Redesigning a nanobody against a Gallaecimonas STAS domain

The starting design is a nanobody that rests all three of its binding loops (CDRs) on a STAS domain-containing protein from Gallaecimonas.

Target, possibly one domain of the protein: MSLDIRWQSPELQLAGTLDRNTVPGLWQRRASFVGLKTLAVNGLDKVDTAGLAVLLDLCERYPEVRVTGASERLKKLAELGDLEDILPIEHS

Starting nanobody: QVQLQESGGGLVQAGGSLRLSCAASGNTSNILKDGWYRQAPGKEREFVASINIIGRTKYADSVKGRFTISRDNAKNTVYLQMNSLKPEDTAVYYCAVLKLPPDSGDGPKTYWGQGTQVTVSS

Folding the sequences together gives this model.
């Protein structure tokens, strides 16, 4: 399972699996997304708690960011984990 | 599989304090939220407190200001500090974890401990 990371400022696109095995590749680059405003996650198939943690770190690091394309599963995870107010999911 | 073991229950006088512990072992990965629940005889199990992955807490109205949930990630242990105990707090206290399976579309699942008895005498 793999994670595809596409940075085209000010948009970061994530696709595939974001979990404990793929997070390190994103984590090492977390400060490199200067000007990040849109975190597009419509391509994410799997997210575990390590994946959630890195998404939250990016949102803290880039406070203007909005999360676009969140699946119903990701929205449910945020709700069940009491994270809705700190994961800035943009509603469609 | 995660296994949960509560400890710290017992008999205490009204106004007293107890600290419950919930030690997690086995597969402790992907815990989204930890919680404490309680069940008095003849009543349904009810929510007491929870703590999420960023340390945000929630409490039942009946325990706000008296109970505090905390977590020690290094020990995989969740605590419930119970102050100003009342006879109405008498119950079996259960710890619970909400786990996110790492694979695909399976939803989160709740795992329970066996419970620890708290008895508050007047």

Numbering is sequential along each chain, with no antibody scheme. CDR1 lies against the target's D48, T49 and L80 to D82, CDR2 covers its G81 to I86, and CDR3 runs from its K46 to R73, L77 and L80. All structures and binding outcomes here are computer predictions, with nothing measured. Each design adds substitutions to the best nanobody so far, the working design, and is compared with it.

What does K58L do in CDR2, where the lysine forms a salt bridge with the target's D82?

Prediction: The design scores about the same and is not kept. Leucine only grazes D82, so this salt bridge appears dispensable.

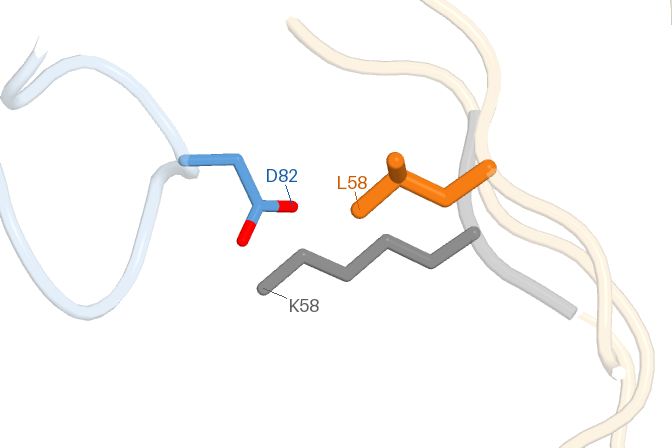
K58L beside the target's D82, with the old side chain gray, the new one orange and target residues blue. These views use one predicted model apiece and draw its polar contacts as dashes; a bond that most other predictions lack is treated as absent in the text.

N30 in CDR1 touches the target's D48 and hydrogen-bonds to T49, while S50 in CDR2 brushes its D82. How does N30Y+S50G fare?

Prediction: It scores below the working design. Y30 still bonds to T49 through its backbone, G50 has no steady contact, and the binder's N52 and K58 lose contacts with D82. Either substitution could be responsible.

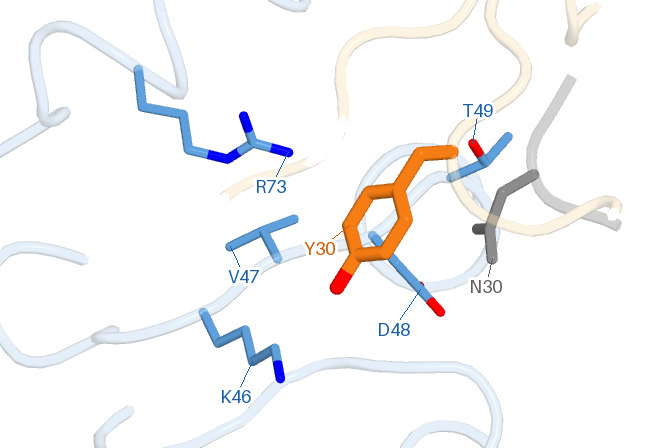
N30Y with the target's K46 to T49 and R73.

What about N52Y+P101N? N52 in CDR2 hydrogen-bonds to the target's backbone at G81 and D82, and P101 in CDR3 skims its R73.

Prediction: The pair is expected to hurt. Y52 keeps those bonds and reaches the target's L83 and I86, and N101 makes a backbone bond to R73. However, the binder's K33 loses its bonds to L80 and D82, which may outweigh the gains.

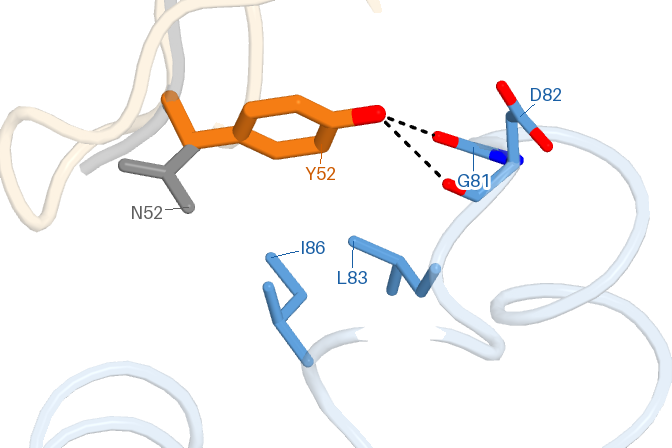
N52Y with the target's G81, D82, L83 and I86, the old binder overlaid on the new pose.

N30T+I54F+S104D alters all three loops. N30 bonds to the target's T49, I54 lies against its L83 and I86, and S104 touches its K46 and makes a backbone bond to R73. Which way does binding move?

Prediction: Predicted affinity decreases. F54 extends to the target's A53 and L56, but the binder's I53 leaves L83, and the bonds from positions 30 and 104 vanish. The ring may displace its neighbor, though its effect is not isolated.

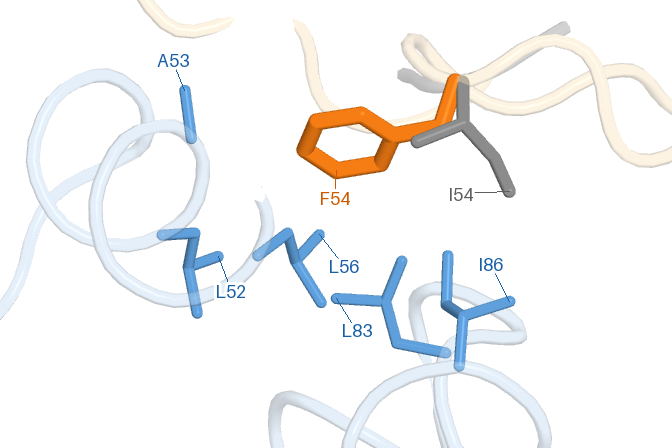
I54F among the target's L52, A53, L56, L83 and I86.

Does S29N matter, given that this CDR1 serine just brushes the target's R20?

Prediction: The calculation is indifferent, and serine stays. N29 makes no steady contact, as expected at the edge of an interface.

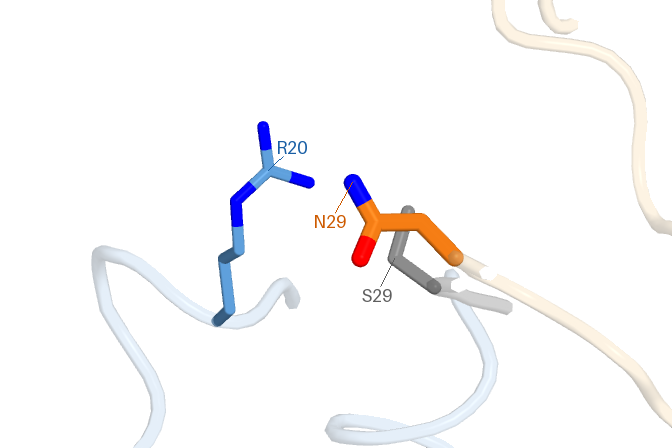
S29N near the target's R20.

L32 in CDR1 rests on the target's L80 and G81, R56 in CDR2 pairs with its D85, and D103 in CDR3 has no steady partner. What follows from L32F+R56T+D103E?

Prediction: The calculation disfavors it. F32 trades L80 for T49, T56 cannot make the salt bridge, and E103 only skims the target's K46. The binder's I53 also leaves L83. Any of these losses might contribute.

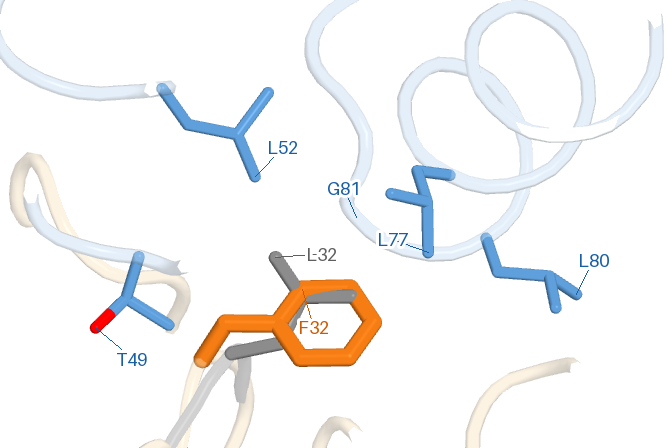
L32F with the target's T49, L52, L77, L80 and G81.

In CDR2, I53 sits against the target's L83. What happens with I53F?

Prediction: Predicted affinity increases, and this becomes the working design. The ring keeps L83 and adds the target's L52, A53 and L56, while the binder's I54 also reaches L56. Phenylalanine probably covers a hydrophobic patch that isoleucine left partly exposed.

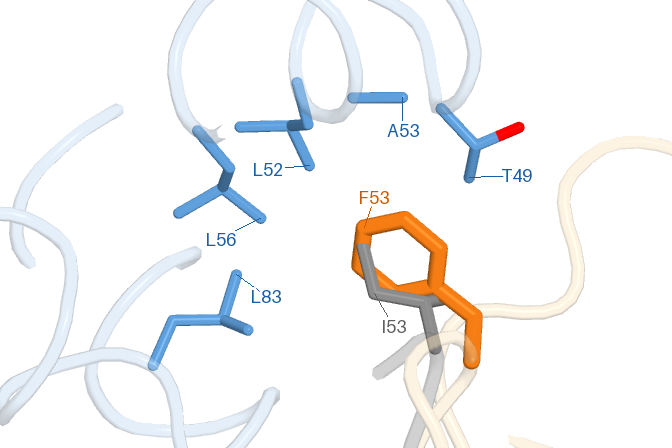
I53F with the target's T49, L52, A53, L56 and L83.

How does K58H+L100Y+P108V compare? K58 pairs with the target's D82, and in CDR3, L100 touches its D48 and L77 while P108 covers its L77 and L80.

Prediction: It scores far below the working design. Y100 gives up D48 and bonds to R73, V108 loses L77, and the binder's N30 and S104 lose their hydrogen bonds. H58 lacks the salt bridge, but K58L shed that harmlessly, so suspicion falls on the CDR3 substitutions.

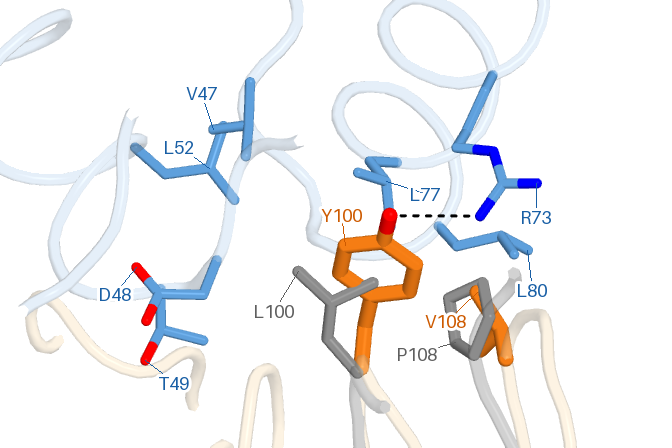
L100Y+P108V with the target's D48, T49, R73, L77 and L80.

L98 in CDR3 leans on the target's L80. Does L98I change anything?

Prediction: It is predicted to be tolerated, without gain, and is set aside. I98 draws back from L80 as the binder's L32 takes up contact there, perhaps compensating.

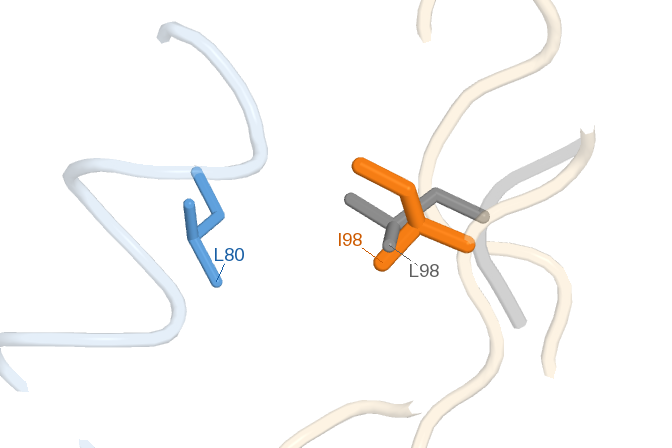
L98I beside the target's L80.

What of S104P, at the CDR3 serine whose backbone bonds to the target's R73?

Prediction: The design scores level with the working design, which stays. Proline loses the bond but rests against the target's K46, seemingly an even trade.

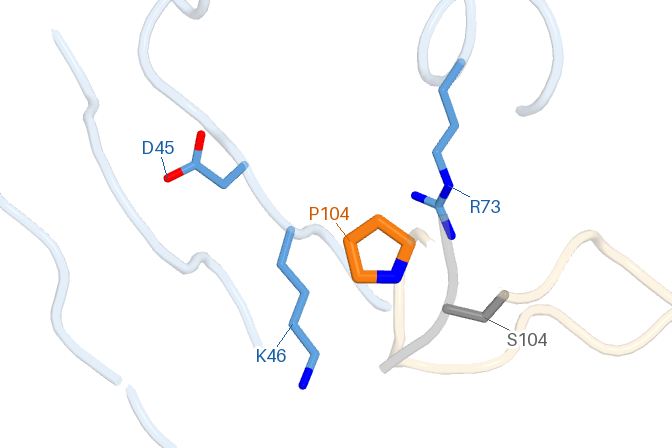
S104P with the target's D45, K46 and R73.

N30 bonds to the target's T49, L100 touches its D48 and L77, and G107 in CDR3 has no steady contact. Where does N30G+L100I+G107P land?

Prediction: Predicted affinity is essentially unchanged, and nothing is kept. G30 loses the bonds to T49, I100 adds contact with T49, and P107 stays clear of the target. A loss and a gain may be cancelling.

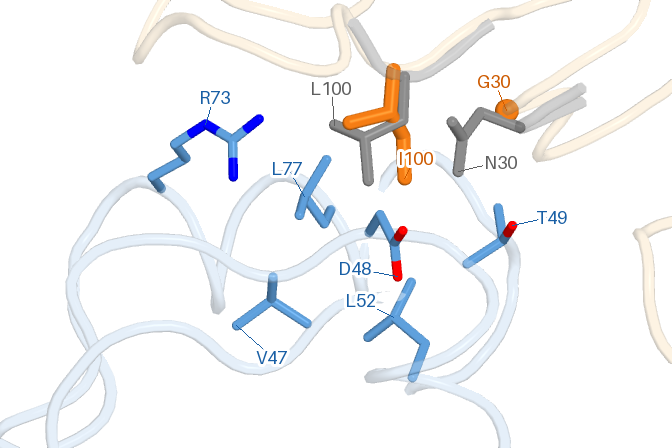
N30G+L100I with the target's D48, T49, L52, R73 and L77.

What is the effect of I54F+K58R+L98E? I54 now touches the target's L56, L83 and I86, K58 pairs with its D82, and L98 meets its L80.

Prediction: The set is predicted to be severely damaging. No reliable binding pose emerges, so contacts cannot explain the result. A charge facing the nonpolar L80, or crowding between the binder's F53 and F54, is a plausible cause.

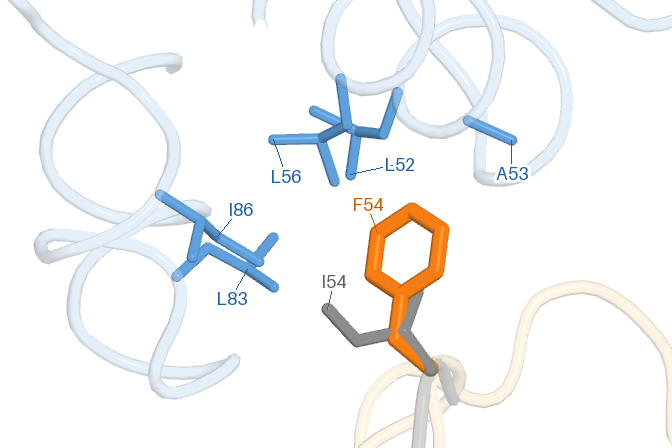
I54F with the target's L52, A53, L56, L83 and I86.

L100 lies on the target's D48 and L77, and S104 bonds to its R73. What does L100I+S104P do?

Prediction: It scores above the working design and replaces it. I100 adds the target's T49, P104 this time keeps the backbone bond to R73, and the binder's L32 reaches L77. S104P alone was neutral, so the gain seems to come from isoleucine's fit or from the pairing.

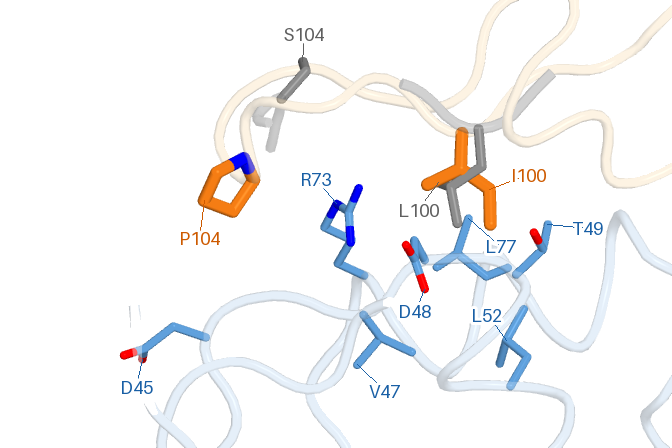
L100I+S104P with the target's D45, D48, T49, R73 and L77.

Within CDR3, L98 touches the target's L80, P102 grazes its K46, and G107 has no steady partner. How does L98I+P102D+G107P perform?

Prediction: The calculation favors it, and all three are carried forward. I98 holds L80, while D102 and P107 only brush K46 and R73. The binder's L32 gains L80 and its P104 gains K46. These small shifts explain little. Proline may steady the loop, or aspartate may suit the nearby lysine.

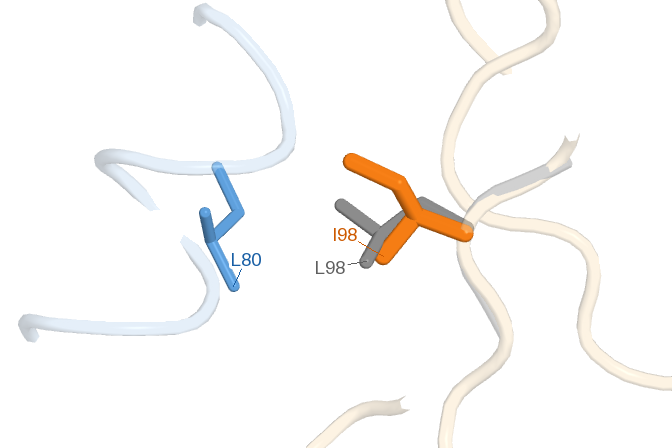
L98I against the target's L80.

I31 in CDR1 skims the target's T49, L32 covers its L77, L80 and G81, and I100 meets its D48, T49 and L77. What comes of I31R+L32Y+I100A?

Prediction: The combination is expected to hurt. Y32 adds contacts and a bond to the L77 backbone, but R31 finds no partner and A100 hardly reaches the target. The binder's N30 loses its bonds to T49, and its D102 approaches the like-charged D48. Lost packing at position 100 may be part of the cost.

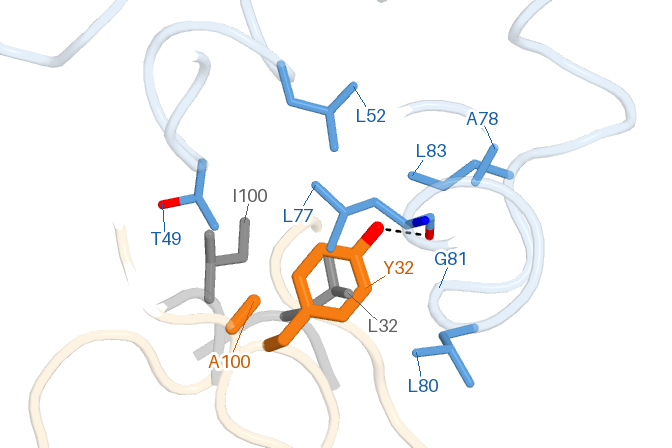
L32Y+I100A with the target's T49, L52, L77, L80 and G81.

F53 spans the target's T49, L52, A53 and L83, and I98 touches its L80. What does F53L+I98L bring?

Prediction: Predicted affinity decreases. L98 still meets L80, but leucine at 53 keeps only T49, and the binder's I54 slips from L56 and L83 toward I86. Since the swap at 98 was neutral earlier, losing the ring is the likelier cause.

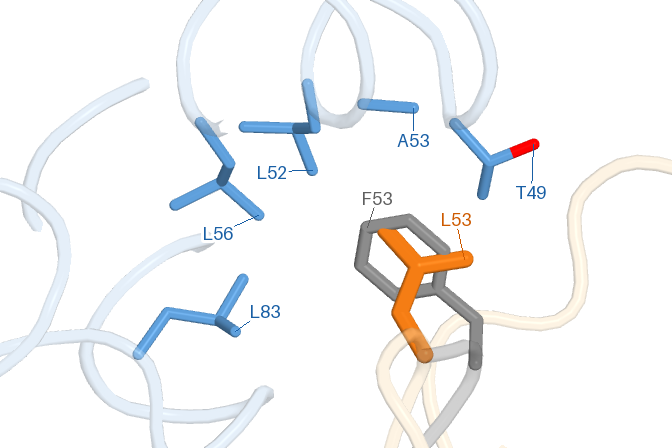
F53L with the target's T49, L52, A53, L56 and L83.

The best design overall carries I53F+L98I+L100I+P102D+S104P+G107P. It scores far above the start, with a confidently modelled interface.

Final nanobody: QVQLQESGGGLVQAGGSLRLSCAASGNTSNILKDGWYRQAPGKEREFVASINFIGRTKYADSVKGRFTISRDNAKNTVYLQMNSLKPEDTAVYYCAVIKIPDDPGDPPKTYWGQGTQVTVSS

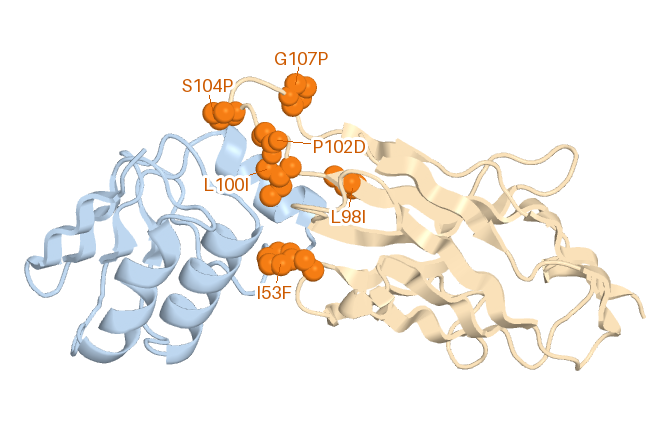
The final complex, with the target pale blue, the binder pale orange and substituted side chains as orange spheres.

On this target, the predictions favor close hydrophobic packing bordered by polar contacts. The clearest preference is phenylalanine at binder position 53, over the target's L52, A53 and L83, with I54 beside it. Around the target's T49, L77 and L80, they favor medium-sized nonpolar side chains: the binder's L32, I98, I100 and P108. Prolines at 104 and 107 and aspartate at 102 belong to the favored CDR3, though none is shown to help alone.

At the border, the best design keeps the binder's N30 bonded to the target's T49, its K33 paired with D82 and its R56 with D85, while the salt bridge from K58 appears optional. The calculation disfavors every design with an aromatic ring at binder position 30, 32, 52, 54 or 100, and those with glutamate at 98 or alanine at 100. Each of these came with other substitutions, so they are tentative choices to avoid.